# Designing a minibinder against a LytTr DNA-binding domain protein

A tryptophan is the landmark of this site. It lies beside an exposed strand of the target, a LytTr DNA-binding domain protein from Coriobacteriales. All structures and outcomes here are predictions, and none has been checked by experiment.

Target sequence: MRALVADKDSVMRRRTVQMLRAISAEQMLGVRVVVVSGSEALYQAVFKRGPADILFLDTNLPLGGGIKISKDLRRLGYQGFIVVSSCDAEEEYLAYLAGASTFLYKLDPNYLVRLGMCLRAAAQVKLQLQREYLHTHSGTEHFVLAIREIRYFSVESHYVTCYWGPELHTTSYSSSLRQIQCDLAEHNFVRCHRNYLINCDFVEKIDKQSVTLQGGICLPVSRRYVKELRFACQELAGLNHVFL

Starting 66-residue minibinder: MSPAELIFLFLRFYDPDLHELSSFPERIRIDGREYYVLRDDDGNPVFRFRVEGGALRYRILRRRRR

Predicted complex (target, then binder):
């Protein structure tokens, strides 16, 4: 996990870095800390070696400070954990409006505890983002997709086809339905047929020989898979009724 | 999600030790299609991205070996 610290106050900056390294070592988090002293160097450091996982941005930075920088980073699509720090506790509301994940009051007697909470929260956010997206490739073309958008997969030989979005966009790559079910084990995908793996979140109706997904998609159900399919979908039936 | 948000999400999967990347994606248009290019510090294109149906497609245009 990579952390970036930007604070014009060199004393507080060094203190924050020392505390982050100590917490990282104690909790075995593997945090790499990058230090910058100004906002121009910040933008260079955030993107030069991939985005930092957590940013500690003080409001004392030039060019509108950590609040302005947070807003600009969110507009540019930065989805990492942003901590805005300040000696002025009244800036907390403005920090959240600018897209900060949390606010640290630098004079808080519990500052070390709150830093530890920030590091753990940022680690959890990073893990969640990695679990919510499918990343694959076919030859030289790479593909990144939100797993929640996937309706189902089909297979032919050693190639699977992913069907996503309400318009049923497609991409194909070398894999198996077994491998995909393993990779997406935290998600509600279930086999309904030897050739199909479906997202239960989109199931509207299950018959003995077919399953209907949202948007009128009708797929066969094999006798081998019908029990597993019905079990997987029973837990979601109320949600589909209410929100789909 | 905007194209920029998808590109930054992708960068979390990419090994940052492979290339030195520019700070921001550059939007370009080729044959009426919109693409986003990331360049190294020398200005050479490294990635080209396209958004399709809320998904990100991309190609690696240039690699550096360790």
């Amino acid at each position: 996990m990579r952390a970036l610290v930007a604070d014009k106050d060199s004393v507080m900056r060094r203190r924050t870095v020392q505390m982050l390294r100590a917490i990282s070592a104690e909790q075995m988090l593997g945090v790499r800390v990058v230090v910058v002293s100004g906002s121009e160097a910040l933008y260079q450091a955030v993107f030069k070696r991939g985005p930092a996982d957590i940013l500690f941005l003080d409001t004392n930075l030039p060019l509108g400070g950590g609040i302005k920088i947070s807003k600009d980073l969110r507009r540019l699509g930065y989805q990492g954990f942003i901590v805005v720090s300040s000696c002025d506790a009244e800036e907390e509301y403005l920090a959240y409006l600018a897209g900060a994940s949390t606010f640290l009051y630098k004079l808080d007697p519990n500052y070390l505890v709150r830093l530890g909470m920030c590091l753990r929260a940022a680690a959890q956010v990073k893990l969640q983002l990695q679990r919510e997206y499918l990343h694959t490739h076919s030859g030289t073309e790479h593909f990144v997709l939100a797993i929640r958008e996937i309706r189902y997969f089909s297979v032919e030989s050693h190639y699977v086809t992913c069907y996503w979005g309400p318009e049923l966009h497609t991409t194909s790559y070398s894999s198996s339905l077994r491998q995909i079910q393993c990779d997406l084990a935290e998600h509600n995908f279930v086999r309904c047929h030897r050739n199909y793996l479906i997202n239960c979140d989109f199931v509207e109706k299950i018959d003995k020989q077919s399953v209907t997904l949202q948007g009128g998609i009708c797929l066969p159900v094999s006798r081998r898979y019908v029990k597993e399919l019905r079990f997987a979908c029973q837990e979601l039936a109320g949600l589909n009724h209410v929100f789909l | 999600m905007s194209p920029a948000e998808l590109i930054f999400l992708f960068l979390r999967f990419y090994d940052p030790d492979l290339h030195e990347l520019s700070s921001f994606p550059e939007r370009i248009r080729i044959d009426g299609r919109e693409y986003y290019v990331l360049r190294d510090d020398d200005g050479n294109p490294v990635f080209r991205f396209r958004v399709e149906g809320g998904a990100l497609r991309y190609r690696i245009l240039r690699r550096r070996r360790r």

Initially, the binder's fourth strand pairs with target H142 and V144 and places A55 against that tryptophan, W164. Its first helix rests on target F47, P51, L129 and Y133. Mutations are always in the binder, and each step modifies the reference, the best design so far.

## Step 1: L56F and R57N

The L56F/R57N variant is predicted to bind far less strongly than the reference. In the binder's strand, L56 makes a backbone hydrogen bond with target V144, while R57 lies against target E141 and F143 and hydrogen-bonds to T170 and T171. The variant has no reliable placement; the shorter asparagine may lack arginine's reach.

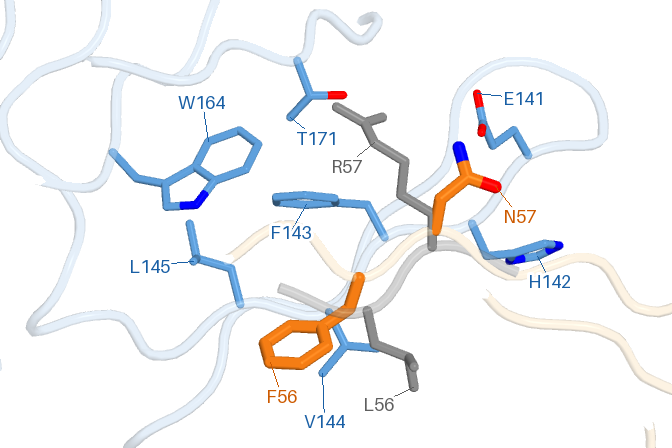
L56F and R57N near target E141, F143, V144 and T171, with old side chains gray, new ones orange and target residues blue. Here and below, any dashes link polar atoms that lie close in one sampled model; only those that persist from model to model count as bonds in the text.

## Step 2: F13L and S23P

With F13L and S23P in place, the target is predicted to be engaged better. Helix residue 13 keeps its contact with target Q130 but gives up Y133. In the loop, proline grazes target F47, which serine did not. Binder Y14 also gains target H135, so the benefit may lie in a resettled helix. Both mutations enter the reference.

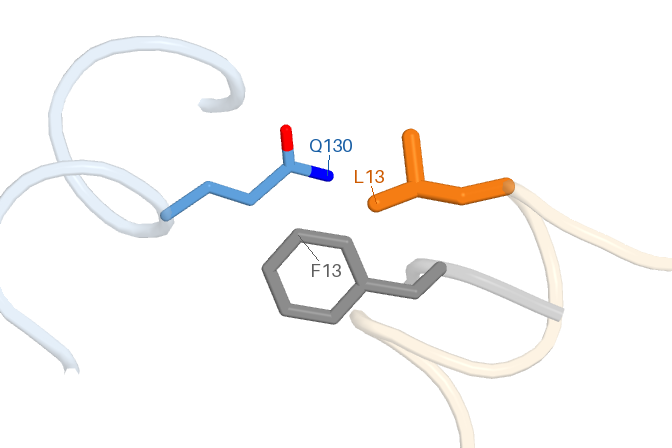
F13L beside target Q130.

## Step 3: P16N and L56P

Once P16N and L56P are made, the modelled interaction is severely undermined, with no dependable pose. Loop residue P16 only brushes target R32, but L56 pairs with target V144. Proline has no backbone NH and suits strands poorly, making L56P the likelier cause.

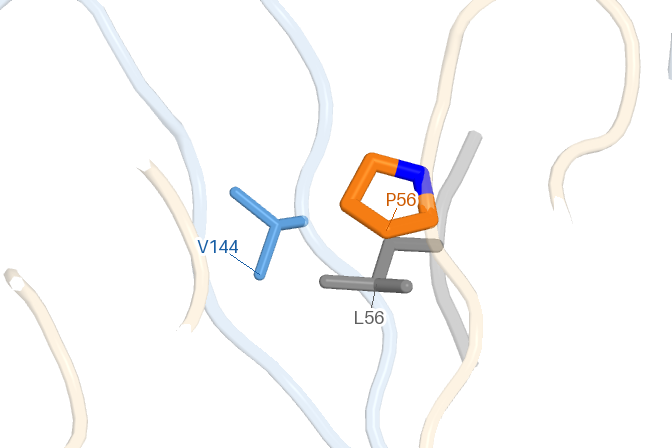
L56P beside target V144.

## Step 4: F10T and Y58T

F10T and Y58T make for a much worse predicted binder, which cannot be placed with confidence. Helix residue F10 lightly touches target H135 and V144; strand residue Y58 hydrogen-bonds to H135 and both pairs with and packs against H142. Small threonines probably leave this patch uncovered.

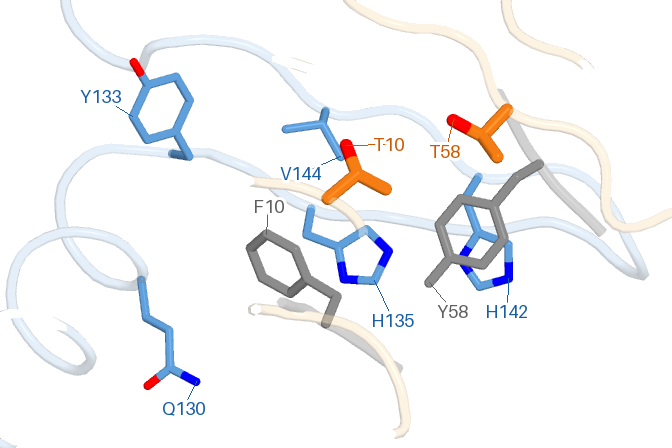
F10T and Y58T near target H135, H142 and V144.

## Step 5: E5W, E20M and R66E

Introduced into the reference, E5W, E20M and R66E produce a loss in computed binding. Helix residue 5 loses its faint contact with target G77, and terminal residue 66 has no steady partner either way. Loop residue 20 exchanges packing on target R49 for a backbone hydrogen bond. Removing an acid near this arginine may be unfavorable.

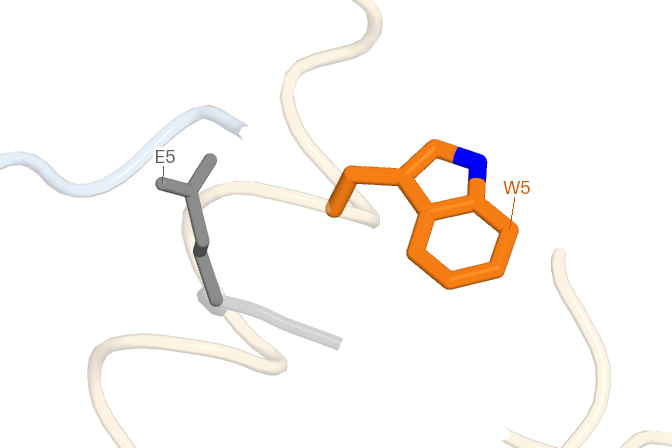
E5W, with no target residue close enough to draw.

## Step 6: F10D, R12M and R59F

The F10D/R12M/R59F variant is expected to bind much less strongly. In the helix, D10 leaves target H135 and V144, and M12 cannot keep arginine's salt bridge to target D53. In the strand, F59 packs on target T140 and E141 but loses the hydrogen bond to T140. The pose shifts, and binder D41 loses its salt bridge to target K48, so no single cause stands out.

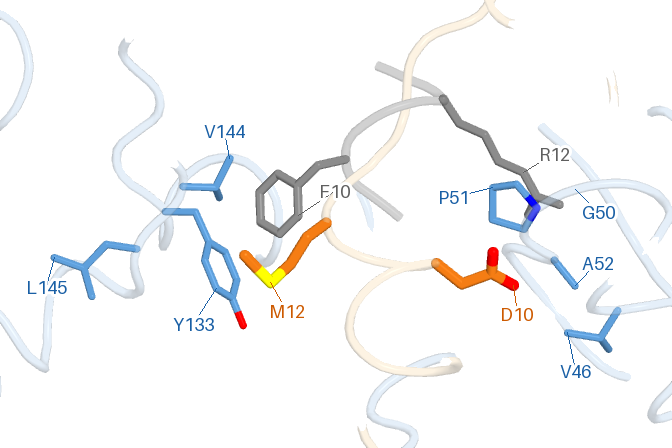
F10D and R12M near target P51, Y133 and V144.

## Step 7: L6D, L13I and P23L

With L6D, L13I and P23L in place, modelled engagement of the target is worse. In the helix, D6 newly skims target Q79 and I13 adds target L129; loop residue L23 packs on target F47. These gains do not explain the result. A lost salt bridge between binder D17 and target R32 may contribute, as may the modest helix preference of aspartate and isoleucine.

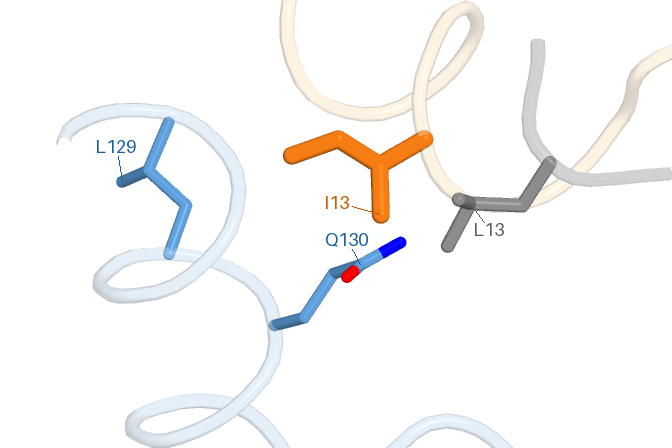
L13I beside target L129 and Q130.

## Step 8: R12W, Y14F and D15E

Once R12W, Y14F and D15E are made, the predicted interaction is strengthened. Helix residue 12 gives up its salt bridge to target D53, but tryptophan still hydrogen-bonds to D53, packs against target P51, Q79, G80, K126 and L129, and bonds to K126 through the backbone. F14 extends from target H135 to Q130, Y133 and V144, while loop residue E15 just reaches target H142.

Broader aromatic burial plausibly outweighs the lost salt bridges, which again include binder D17 to target R32. All three mutations are carried forward.

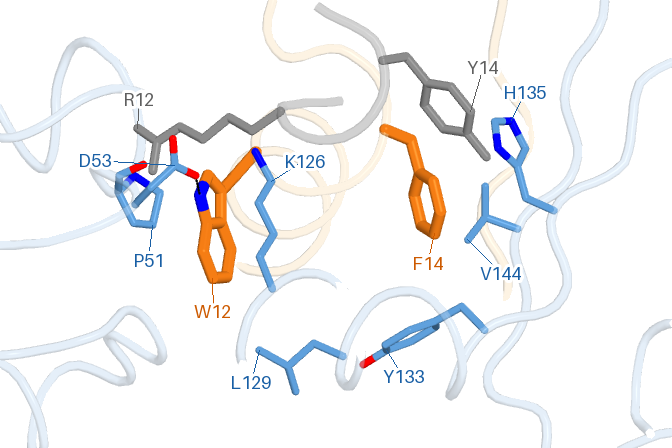
R12W and Y14F among target P51, D53, K126, L129, Y133, H135 and V144.

## Step 9: G54I and L56A

G54I and L56A make for a better binder in the prediction. Loop residue 54, previously without a steady partner, now packs on target E149 and W164, although binder G53 loses its backbone hydrogen bond to W164. A56 preserves the pairing with target V144. Covering the tryptophan with a nonpolar side chain is a plausible gain, and both mutations join the reference.

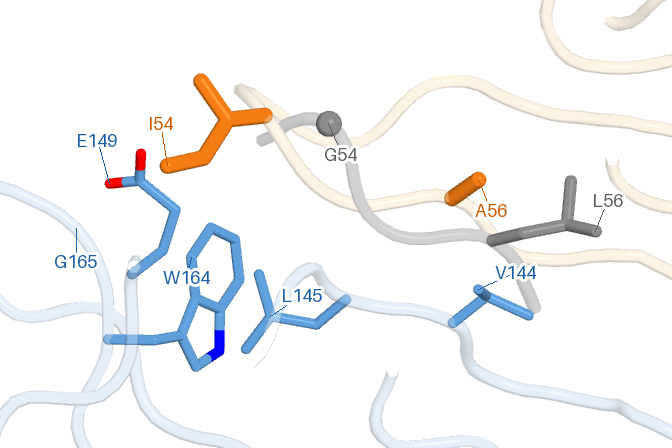
G54I and L56A near target V144, E149 and W164.

## Step 10: P23A and A56I

P23A and A56I produce a loss in predicted binding. Alanine gives up proline's packing on target F47. I56 still pairs with target V144, but binder Y58 no longer packs there, perhaps because the branched side chain disturbs the local fit.

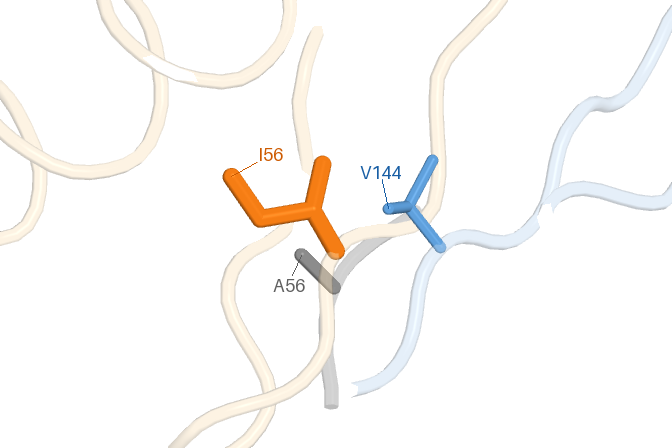
A56I beside target V144.

## Step 11: L9F and F14I

The L9F/F14I variant is computed to bind far less strongly, and its position is uncertain. In the helix, L9 lightly contacts target Q79, L129 and Y133, while F14 spans target Q130, Y133, H135 and V144. Isoleucine may not cover that span, or the new ring at 9 may crowd the interface.

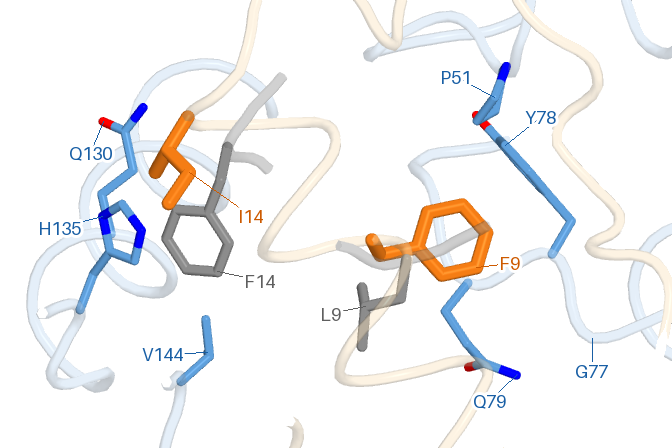
L9F and F14I near target Q79, Q130, H135 and V144.

## Step 12: E15D and D41L

With E15D and D41L in place, the target is expected to be engaged less well. Both loop residues lose their partners: the shorter D15 misses target H142, and neutral L41 cannot form the salt bridge to target K48. That charge pair is probably the greater loss.

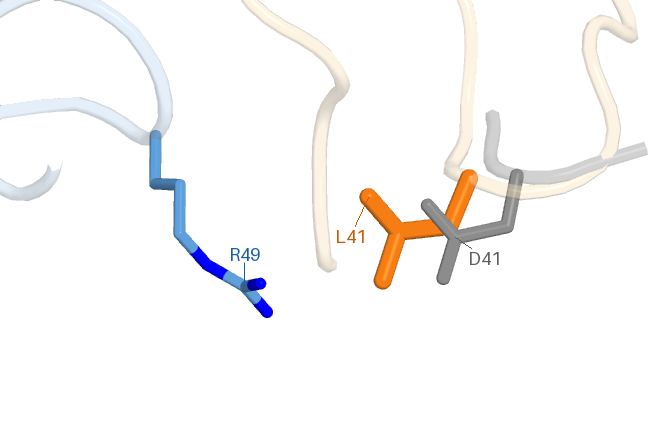
D41L near target R49.

## Step 13: L13S and P23F

Once L13S and P23F are made, the predicted interaction is greatly weakened, and no convincing pose emerges. L13 in the reference packs on target L129, Q130 and Y133, a surface serine is probably too small and polar to cover. Replacing P23, which rests on target F47, may also loosen the loop.

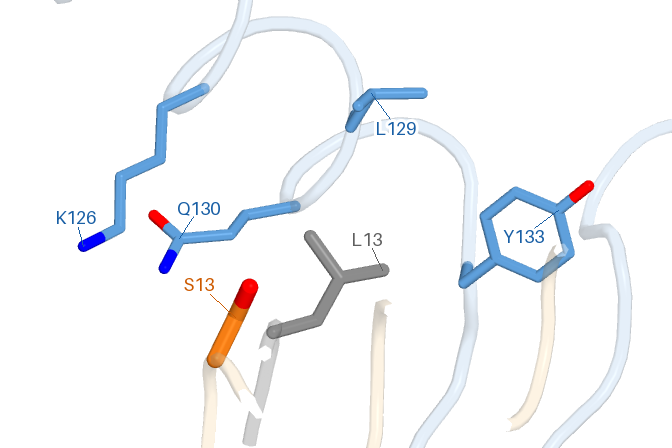
L13S near target L129, Q130 and Y133.

## Step 14: L9A and E15K

L9A and E15K make for a far worse modelled binder. A9 retains a light touch on target Q79 but loses L129 and Y133, and K15 leaves target H142. Binder R64 also comes close to the like-charged target R49. The lost contacts are small, so added positive charge near a basic surface may matter too.

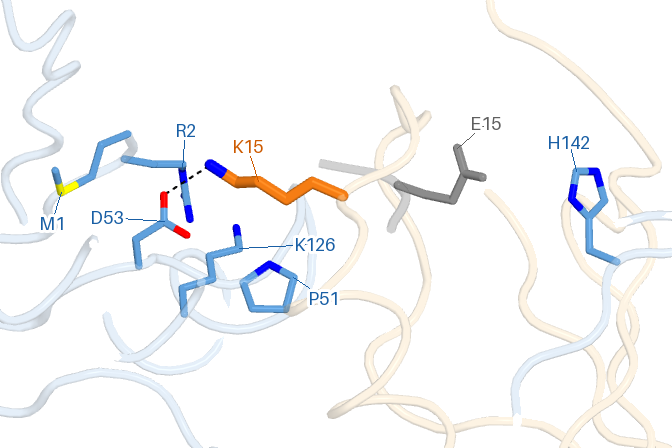
E15K near target R2, K126 and H142.

## Step 15: L13F and A56I

Introduced into the reference, L13F and A56I produce a large loss in expected binding. F13 keeps target L129 and Q130 and gains K126, but loses Y133 and the backbone hydrogen bond to Q130. I56 remains paired with target V144. The drop exceeds that of step 10, which also includes A56I, suggesting that phenylalanine fits this helix position less well than leucine.

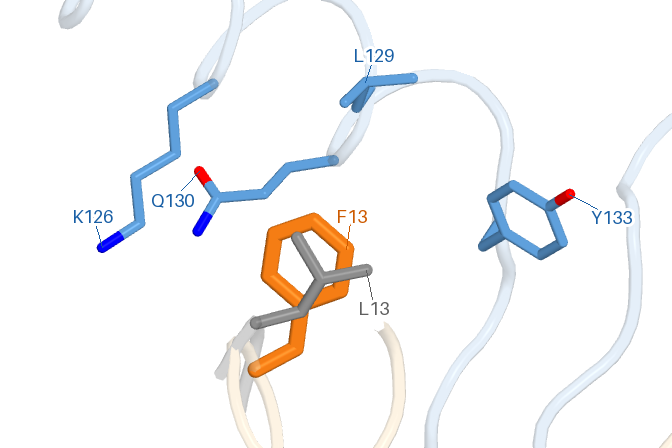
L13F near target K126, L129, Q130 and Y133.

## Step 16: L13I, D41A and A55L

The L13I/D41A/A55L variant is predicted to bind much less strongly. I13 keeps target L129 and Q130 but loses Y133, and A41 removes the salt bridge to target K48. Strand residue L55 touches the same target residues as alanine, F143, L145 and W164, so its bulk finds no new partner. Any of the three could contribute.

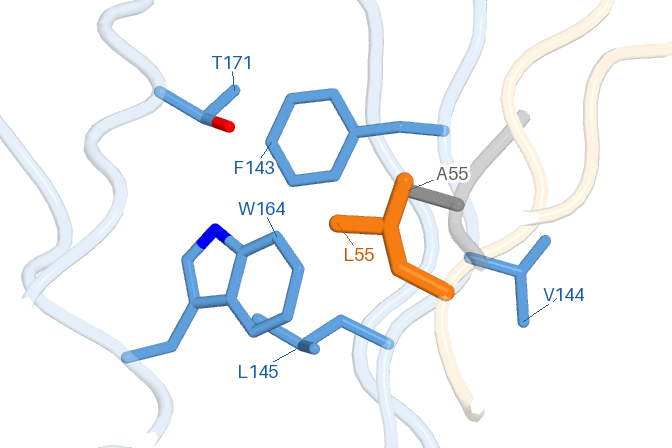
A55L against target F143, L145 and W164.

## What this target wants from a binder

The best design comes from step 9. It carries R12W, F13L, Y14F, D15E, S23P, G54I and L56A, and is predicted to bind far better than the starting design, with a confidently modelled interface.

Final sequence: MSPAELIFLFLWLFEPDLHELSPFPERIRIDGREYYVLRDDDGNPVFRFRVEGIAARYRILRRRRR

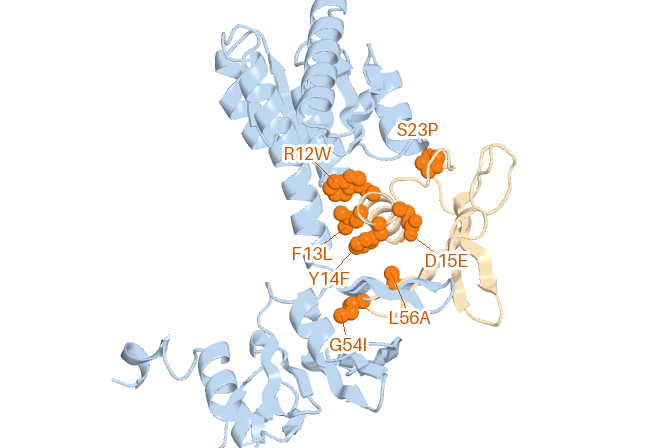
The final complex, with the target pale blue, the binder pale orange and side chains that differ from the start as orange spheres.

Because mutations come in groups, preferences at single positions are inferences. In the binder's helix, the predictions favor a large aromatic at 12 that can also hydrogen-bond to target D53, leucine at 13 against target L129, Q130 and Y133, and phenylalanine at 14 over target H135 and V144. F8, L9 and F10 provide the surrounding nonpolar cover.

Along the strand, they favor intact backbone pairing with target H142 and V144, small residues at 55 and 56, and R57, Y58 and R59 for polar contacts along target T140 to H142. In the loops, they favor isoleucine at 54 against target W164, proline at 23 on target F47, and acidic side chains at 15, 20 and especially 41, which pairs with target K48.

The predictions argue against proline or added bulk at 56, small polar replacements for the interface aromatics or L13, and removing negative charge from the loops that face the target.